# Mutating a nanobody against a Deinococcus DUF7007 protein

The target is a DUF7007 domain-containing protein from Deinococcus.

Target sequence: MGPDREELAPLPPQEVSPWGVVTFQEEVMPGVIFVETGSHGGYHLSPAVNERIPAPVRRANGYYEQDIEAALCAYFVPFPGANPTDVQVVLETQFPEIYAGIMRGDFKN

Starting nanobody, numbered sequentially along the chain: EVQLVESGGGVVQPGGSLRLSCAASGFKISNVNMYWYRQAAGIERELIASISSDGSIKYADSVKGRFTISRDNSENTMYLQMNSLRAEDTGLYYCVKLEIIRSRRGRFGYDVHWGQGTLVTVSS

The predicted pose of the binder on its target:
Amino acid sequence: MGPDREELAPLPPQEVSPWGVVTFQEEVMPGVIFVETGSHGGYHLSPAVNERIPAPVRRANGYYEQDIEAALCAYFVPFPGANPTDVQVVLETQFPEIYAGIMRGDFKN
Amino acid sequence: EVQLVESGGGVVQPGGSLRLSCAASGFKISNVNMYWYRQAAGIERELIASISSDGSIKYADSVKGRFTISRDNSENTMYLQMNSLRAEDTGLYYCVKLEIIRSRRGRFGYDVHWGQGTLVTVSS
Repeated sequence: MGPDREELAPLPPQEVSPWGVVTFQEEVMPGVIFVETGSHGGYHLSPAVNERIPAPVRRANGYYEQDIEAALCAYFVPFPGANPTDVQVVLETQFPEIYAGIMRGDFKN
Repeated sequence: EVQLVESGGGVVQPGGSLRLSCAASGFKISNVNMYWYRQAAGIERELIASISSDGSIKYADSVKGRFTISRDNSENTMYLQMNSLRAEDTGLYYCVKLEIIRSRRGRFGYDVHWGQGTLVTVSS
């Protein structure tokens, strides 16, 4: 539990994101932080949580933008308030190749 | 309140045509992505046609060349013209609205609504 507990600890506050300077951030579950900038936002996953996302889908820096990429995060690492039926429609319509792989069982974790 | 009401289903012989309608209320169909899904008994639902807010259209391979999606923004209604119908086209046809809305402080931001469906039966 010791080293694994450290890897699951909340991320420290970040001043900068891929979308610019962070103006607001809030942990929505352990290792998943909602991040806002002046113009955009998304989710930042700790390294340990990010590894739960299959490598072909995973963003190396752990950032998933709020509009479309958030569905990838919410499917593989569900958090409270994410409606799984809605997430699946978004994946099917916006990421049809990934969705097809999910339905074939390519990404079972 | 968002509502989607499908109509135009019925019984038709193979090779026949039907035109489905999806009357929308509570939002403007021109502002969102709209989809047709279908589901036959005992089978997973199938996304068959889409029209995006910008007017971009896509079809599943199973219906390309036979089905045409369209919309009338003034009547707030989406259509599916189905020609050259086959027995395998039998099923419940649903219209679906997807709107991507900005997350509010860690809240998930998708708005998906389904109609109740209209039955299409293609039988010889």

Every structure here is a computer prediction, and every effect is calculated from the modelled interface rather than measured.

## Threonine in place of Arg105

Threonine in place of Arg105, in the binder's CDR3 loop, is predicted to be neutral. The arginine rests against Phe24 on a target strand, whereas the shorter threonine only grazes the target's Phe24, Glu26 and Phe34. That arginine contact seems to contribute little, and the starting design remains the baseline.

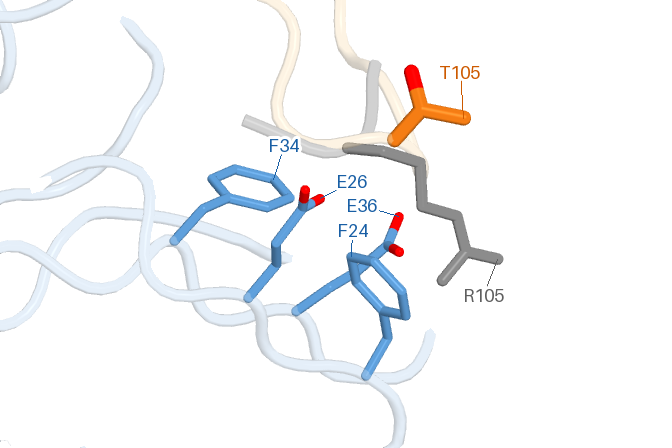
Threonine (orange) in place of Arg105 (gray), with target residues Phe24, Glu26, Phe34 and Glu36 in blue. The close-ups each come from a single predicted structure, whose polar contacts are dashed; the text counts only contacts that most of the models share.

## Glycine in place of Arg107

With glycine in place of Arg107 in CDR3, the nanobody is predicted to bind more tightly. Both residues merely brush the target's Tyr43, so their own contacts do not explain the gain. Elsewhere, binder Tyr110 picks up contact with target Val87, perhaps because a flexible glycine lets the loop settle differently. This mutant becomes the baseline.

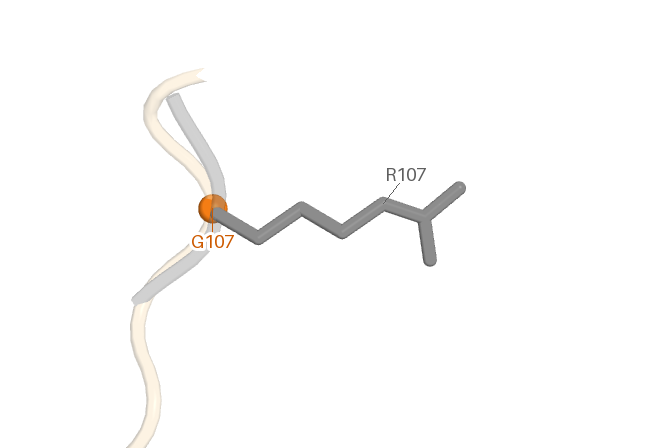
Glycine in place of Arg107, with no target residue near enough to draw.

## Lysine in place of Val112

Lysine in place of the binder's Val112 is predicted to be strongly deleterious. This CDR3 valine sits against Asp86 and Val89 on a target helix. The mutant yields no reliable binding pose, so its contacts are unknown. A long, charged side chain may fit poorly where compact valine sits, even with an aspartate nearby. The baseline keeps valine.

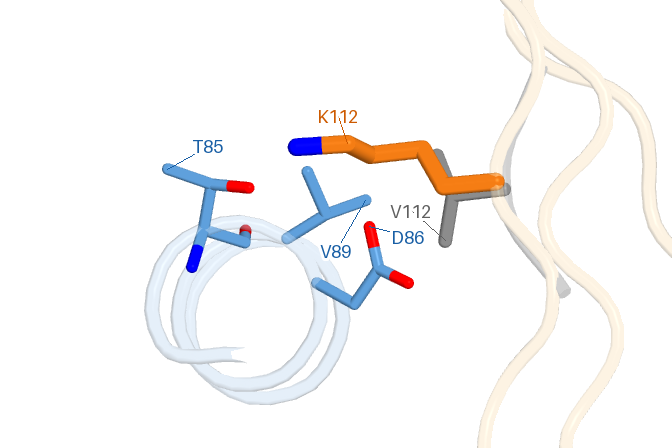
Lysine in place of Val112, laid onto the baseline's pose beside target Thr85, Asp86 and Val89.

## Glutamate in place of Phe108

The mutant with glutamate in place of Phe108 in CDR3 is predicted to bind about as well as the baseline. The phenyl ring lies against target Tyr43, Ala70, Ala74, Phe79, Ala82 and Val87, while glutamate only skims Gln66. Other contacts shift, including a new salt bridge from binder Arg105 to target Glu36, and these may offset the lost packing. The mutation is not kept.

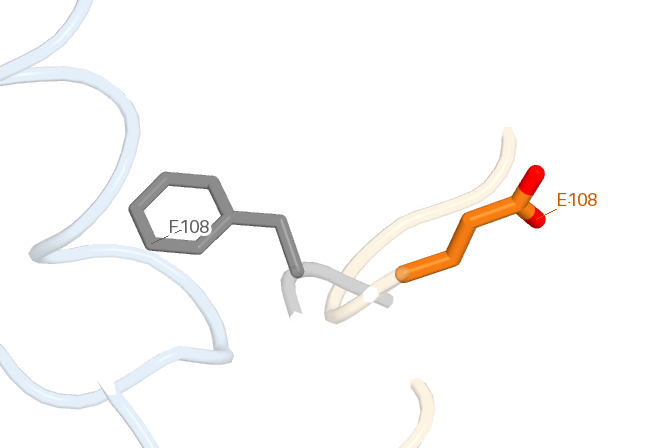
Glutamate in place of Phe108, with the old binder laid onto the new pose and no target residue near enough to draw.

## Leucine in place of Gly106

Leucine in place of Gly106 in CDR3 leaves predicted binding essentially unchanged. Glycine's backbone hydrogen-bonds to target Tyr43, whereas leucine finds no consistent partner. Binder Ile100 gains contact with target Ile68, but some packing on the target's Val87 and Val90 is lost. The changes may balance, and the baseline stands.

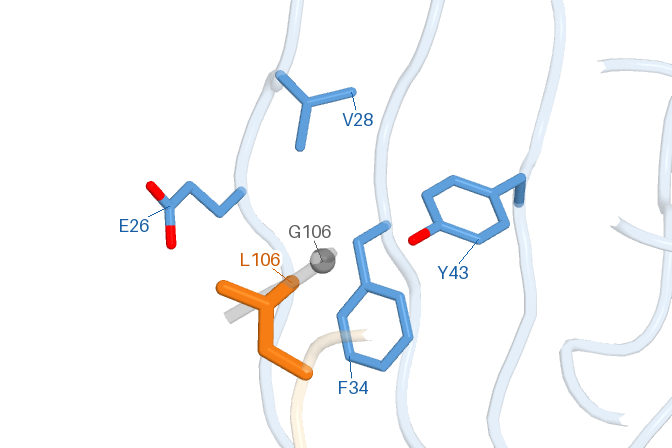
Leucine in place of Gly106, near target Glu26, Val28, Phe34 and Tyr43.

## Tryptophan in place of Arg104

Tryptophan in place of Arg104, also in CDR3, is predicted to be neutral. Arginine forms a salt bridge with target Glu36, while the uncharged indole makes only glancing contact with that residue and target Phe34. A new hydrogen bond from the backbone of binder Gly107 to target Tyr43 may compensate. Arginine stays.

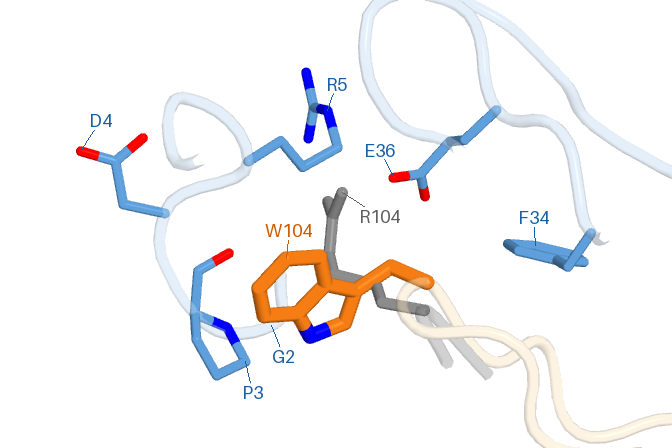
Tryptophan in place of Arg104, with target Phe34, Glu36 and Gly2 through Arg5.

## Serine in place of Gly106

For serine in place of the binder's Gly106, the predicted effect is neutral. The backbone hydrogen bond to target Tyr43 gives way to a hydrogen bond with target Glu26 and contact with Phe34. The small, polar residue appears to make an even trade, and it is not carried forward.

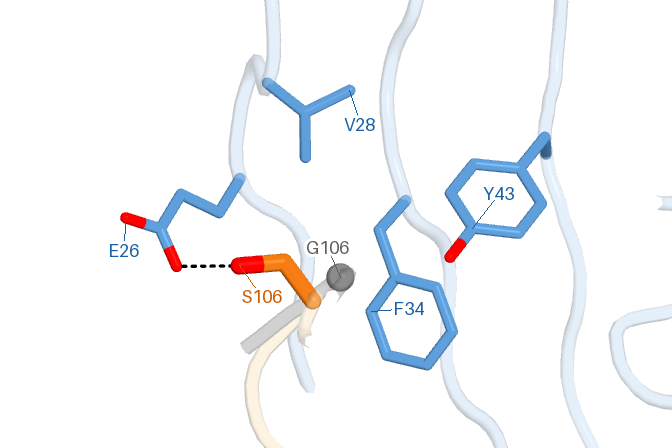
Serine in place of Gly106, near target Glu26, Val28, Phe34 and Tyr43.

## Serine in place of Tyr110

A nanobody with serine in place of Tyr110 is predicted to bind more weakly. This CDR3 tyrosine hydrogen-bonds to the target backbone at Asp67 and Ala71, and nestles against those residues as well as Asp86, Val87 and Val90. Serine retains only the bond to Asp67, and binder Phe108 also loses contact with target Ala74 and Phe79. New contacts elsewhere apparently cannot make up for the missing ring, so the baseline is unchanged.

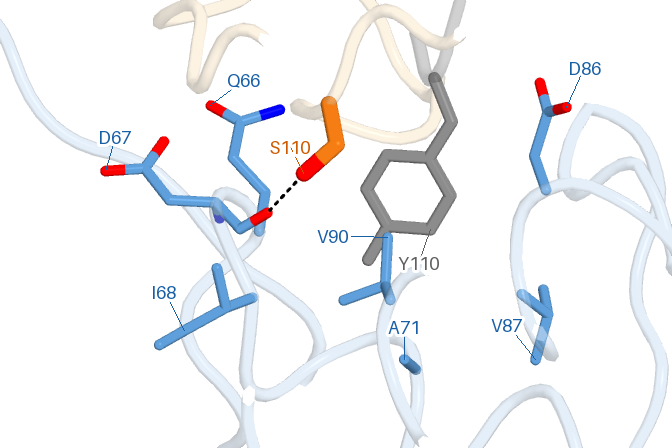
Serine in place of Tyr110, among target Gln66, Asp67, Ile68, Ala71, Asp86, Val87 and Val90.

## Glutamine in place of Arg102

Glutamine in place of Arg102 in CDR3 makes little difference to predicted binding. Arginine has a salt bridge with target Asp67 and a hydrogen bond to His40, while uncharged glutamine scarcely reaches Ser39. Among other shifts, the backbones of binder Gly109 and target Gln66 form a hydrogen bond. The salt bridge looks dispensable, but with nothing gained overall, arginine stays.

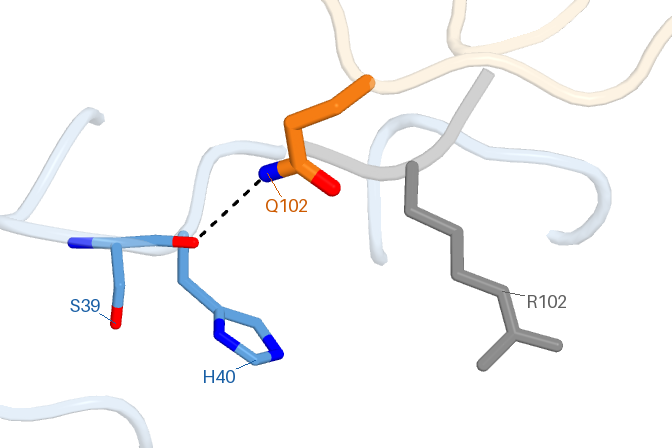
Glutamine in place of Arg102, with the old binder laid onto the new pose near target Ser39 and His40.

## Methionine in place of Tyr110

Methionine in place of the binder's Tyr110 is predicted to be deleterious. It contacts target Asp67, Ile68 and Val90 but lacks tyrosine's hydrogen bonds to the target backbone. Binder Phe108 trades target Ala74 and Phe79 for Ala71, Asp86 and Val90. A flexible hydrophobic chain seems an inadequate substitute for a flat, rigid ring, and the mutation is dropped.

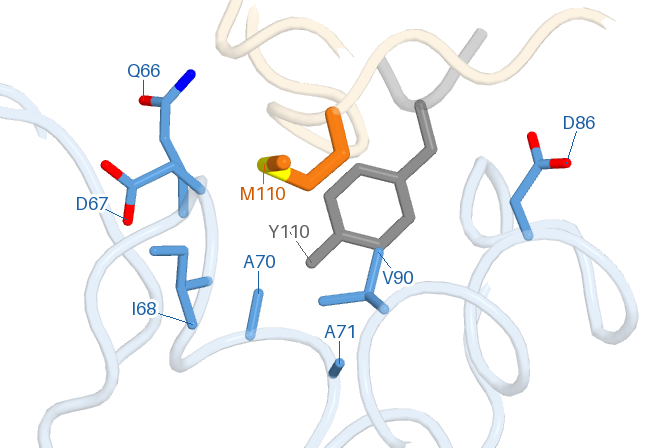
Methionine in place of Tyr110, among target residues including Asp67, Ile68, Ala71 and Val90.

## Tyrosine in place of Arg104

The prediction for tyrosine in place of the binder's Arg104 is neutral. Tyrosine only brushes target Glu36, giving up the salt bridge, but binder Arg105 now pairs with that glutamate. In an arginine-rich loop, one charge may be able to cover for its neighbor. The baseline remains as it is.

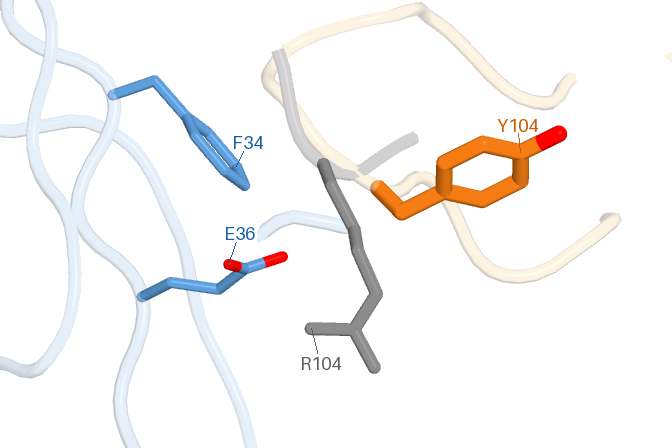
Tyrosine in place of Arg104, beside target Phe34 and Glu36.

## Alanine in place of Gly106

With alanine in place of Gly106, the binder is predicted to match the baseline. Alanine touches target Phe34, and the backbone hydrogen bond to target Tyr43 passes from binder position 106 to Gly107. There seems to be room for a methyl group but little reward for it, so the mutation is not kept.

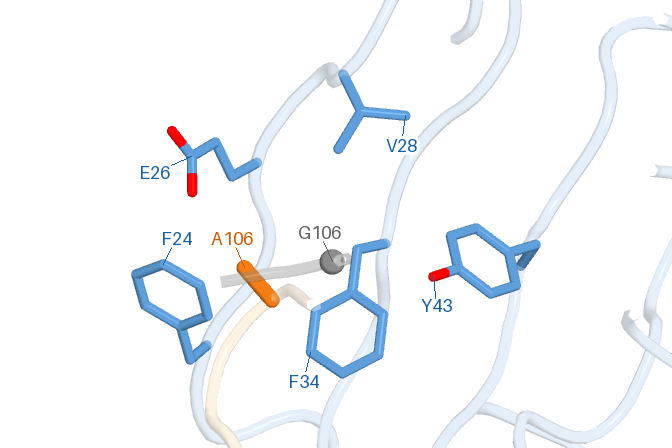
Alanine in place of Gly106, near target Phe24, Glu26, Val28, Phe34 and Tyr43.

## Histidine in place of Val112

The mutant with histidine in place of the binder's Val112 is predicted to bind much more weakly. As with lysine, it cannot be placed on the target with confidence. Both replacements are larger and more polar than valine, which suggests that the spot against target Asp86 and Val89 prefers a small, nonpolar side chain. Valine is retained.

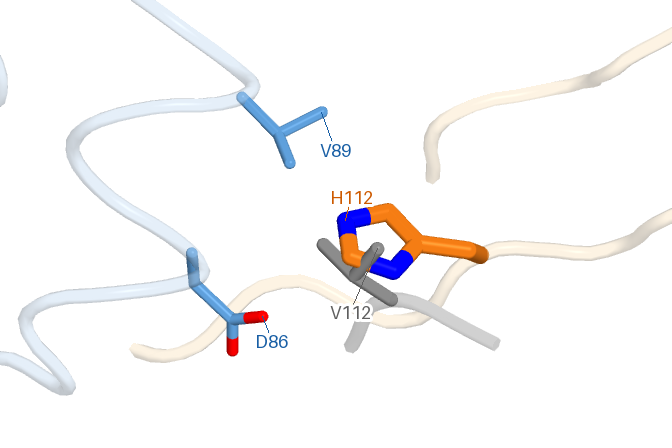
Histidine in place of Val112, beside target Asp86 and Val89.

## Tryptophan in place of Tyr110

Tryptophan in place of the binder's Tyr110 is predicted to be beneficial. It gives up tyrosine's hydrogen bonds to the target backbone and lies against the nonpolar target residues Ile68, Ala70, Ala71 and Val90. The backbone of binder Gly107 gains hydrogen bonds to target Tyr43 and Gln66, and binder Arg105 pairs with target Glu36, although binder Leu98 and Phe108 lose some packing.

Set beside serine and methionine, this suggests that a broad aromatic surface matters more here than tyrosine's hydrogen bonds. The mutant, carrying Gly107 and Trp110, becomes the baseline.

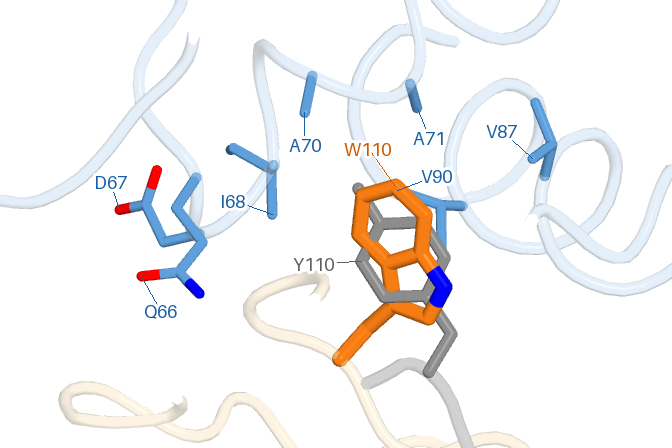
Tryptophan in place of Tyr110, among target residues including Ile68, Ala70, Ala71 and Val90.

## Arginine in place of Gly106

With arginine in place of Gly106, the nanobody is predicted to bind more tightly. In the current baseline, glycine only skims target Tyr43, Phe34 and Gln66. Arginine lies against target Phe24 and Phe34 and forms a salt bridge with Glu36, taking over the Phe24 and Glu36 contacts from binder Arg105.

Its long chain and positive tip plausibly suit this patch of aromatic rings beside an acid. Leucine, serine and alanine appear only alongside Tyr110, however, so the advantage may partly depend on Trp110. Arg106 joins the baseline.

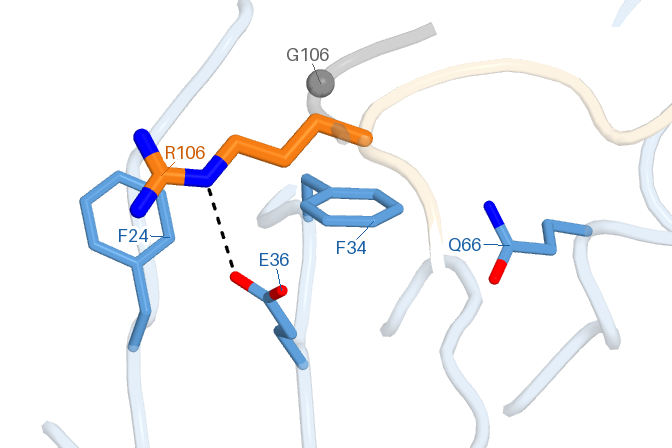
Arginine in place of Gly106, with target Phe24, Phe34, Glu36 and Gln66.

## Proline in place of Arg105

Proline in place of the binder's Arg105 is predicted to be deleterious. Arginine's backbone now hydrogen-bonds to target Gln66, whereas proline holds no stable contact. Binder Arg104 picks up a backbone bond to Gln66, but binder Phe108 loses target Ala74. Since threonine is neutral here in the starting design, the cost may come from proline's constrained backbone more than from the lost charge. The baseline keeps arginine.

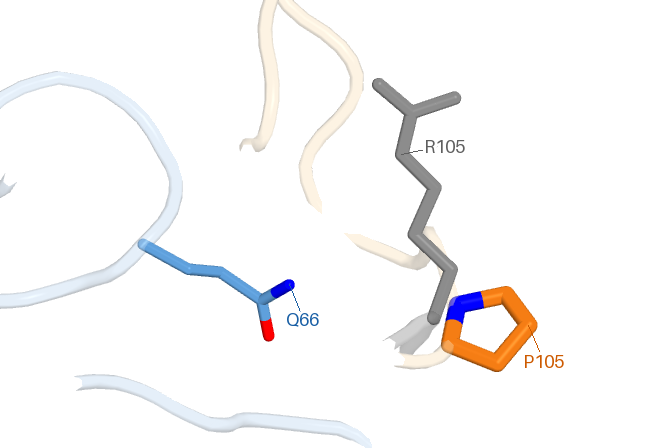
Proline in place of Arg105, beside target Gln66.

## Proline in place of Phe108

Proline in place of the binder's Phe108 is predicted to be neutral. Phenylalanine contacts target Tyr43, Ala70, Ala74, Phe79 and Ala82, while the smaller proline reaches just Gly81 and Ala82. The contacts do not explain why this costs so little, but the result agrees with the glutamate mutant: a well-packed residue can still be replaceable. The baseline is unchanged.

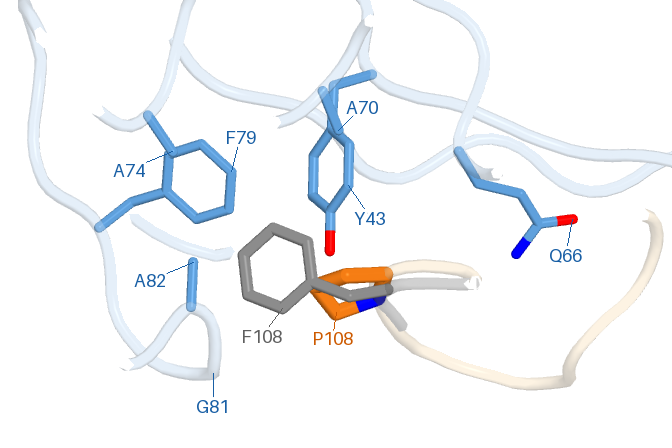
Proline in place of Phe108, among target residues including Tyr43, Ala74, Phe79, Gly81 and Ala82.

## The resulting design

The best design carries arginine in place of Gly106, glycine in place of Arg107 and tryptophan in place of Tyr110. It is predicted to bind far more tightly than the starting nanobody, with a confidently modelled interface.

Final sequence: EVQLVESGGGVVQPGGSLRLSCAASGFKISNVNMYWYRQAAGIERELIASISSDGSIKYADSVKGRFTISRDNSENTMYLQMNSLRAEDTGLYYCVKLEIIRSRRRGFGWDVHWGQGTLVTVSS

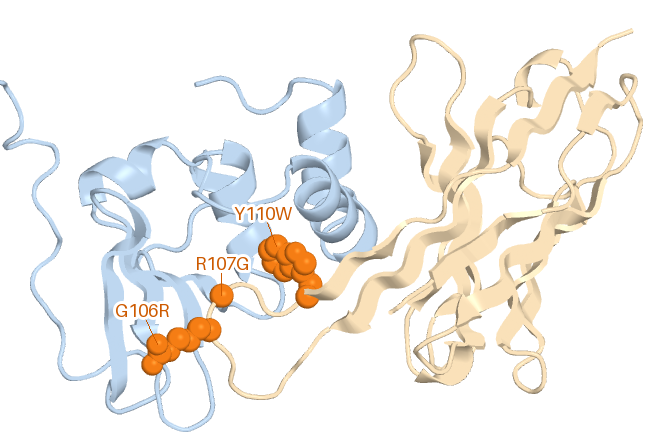
The whole final complex, with the target pale blue, the binder pale orange and the side chains that differ from the start as orange spheres.

## What this target wants from a binder

The predictions favor a large aromatic at binder position 110, with tryptophan the best of those tried, against target Ile68, Ala70, Ala71 and Val90. They favor compact valine at 112 against target Asp86 and Val89, glycine at 107, and, alongside Trp110, arginine at 106 to reach target Phe24, Phe34 and Glu36. The CDR3 backbone also hydrogen-bonds to target Gln66. Binder Tyr35, Tyr37, Leu47, Leu98 and Trp114 line the target's helical surface from Thr85 to Gln94, though no mutation tests their importance.

Binder positions 102, 104 and 108 tolerate the replacements tried, without predicted gain. The changes to avoid are serine or methionine at 110, proline at 105 and, above all, a larger, polar residue such as lysine or histidine at 112.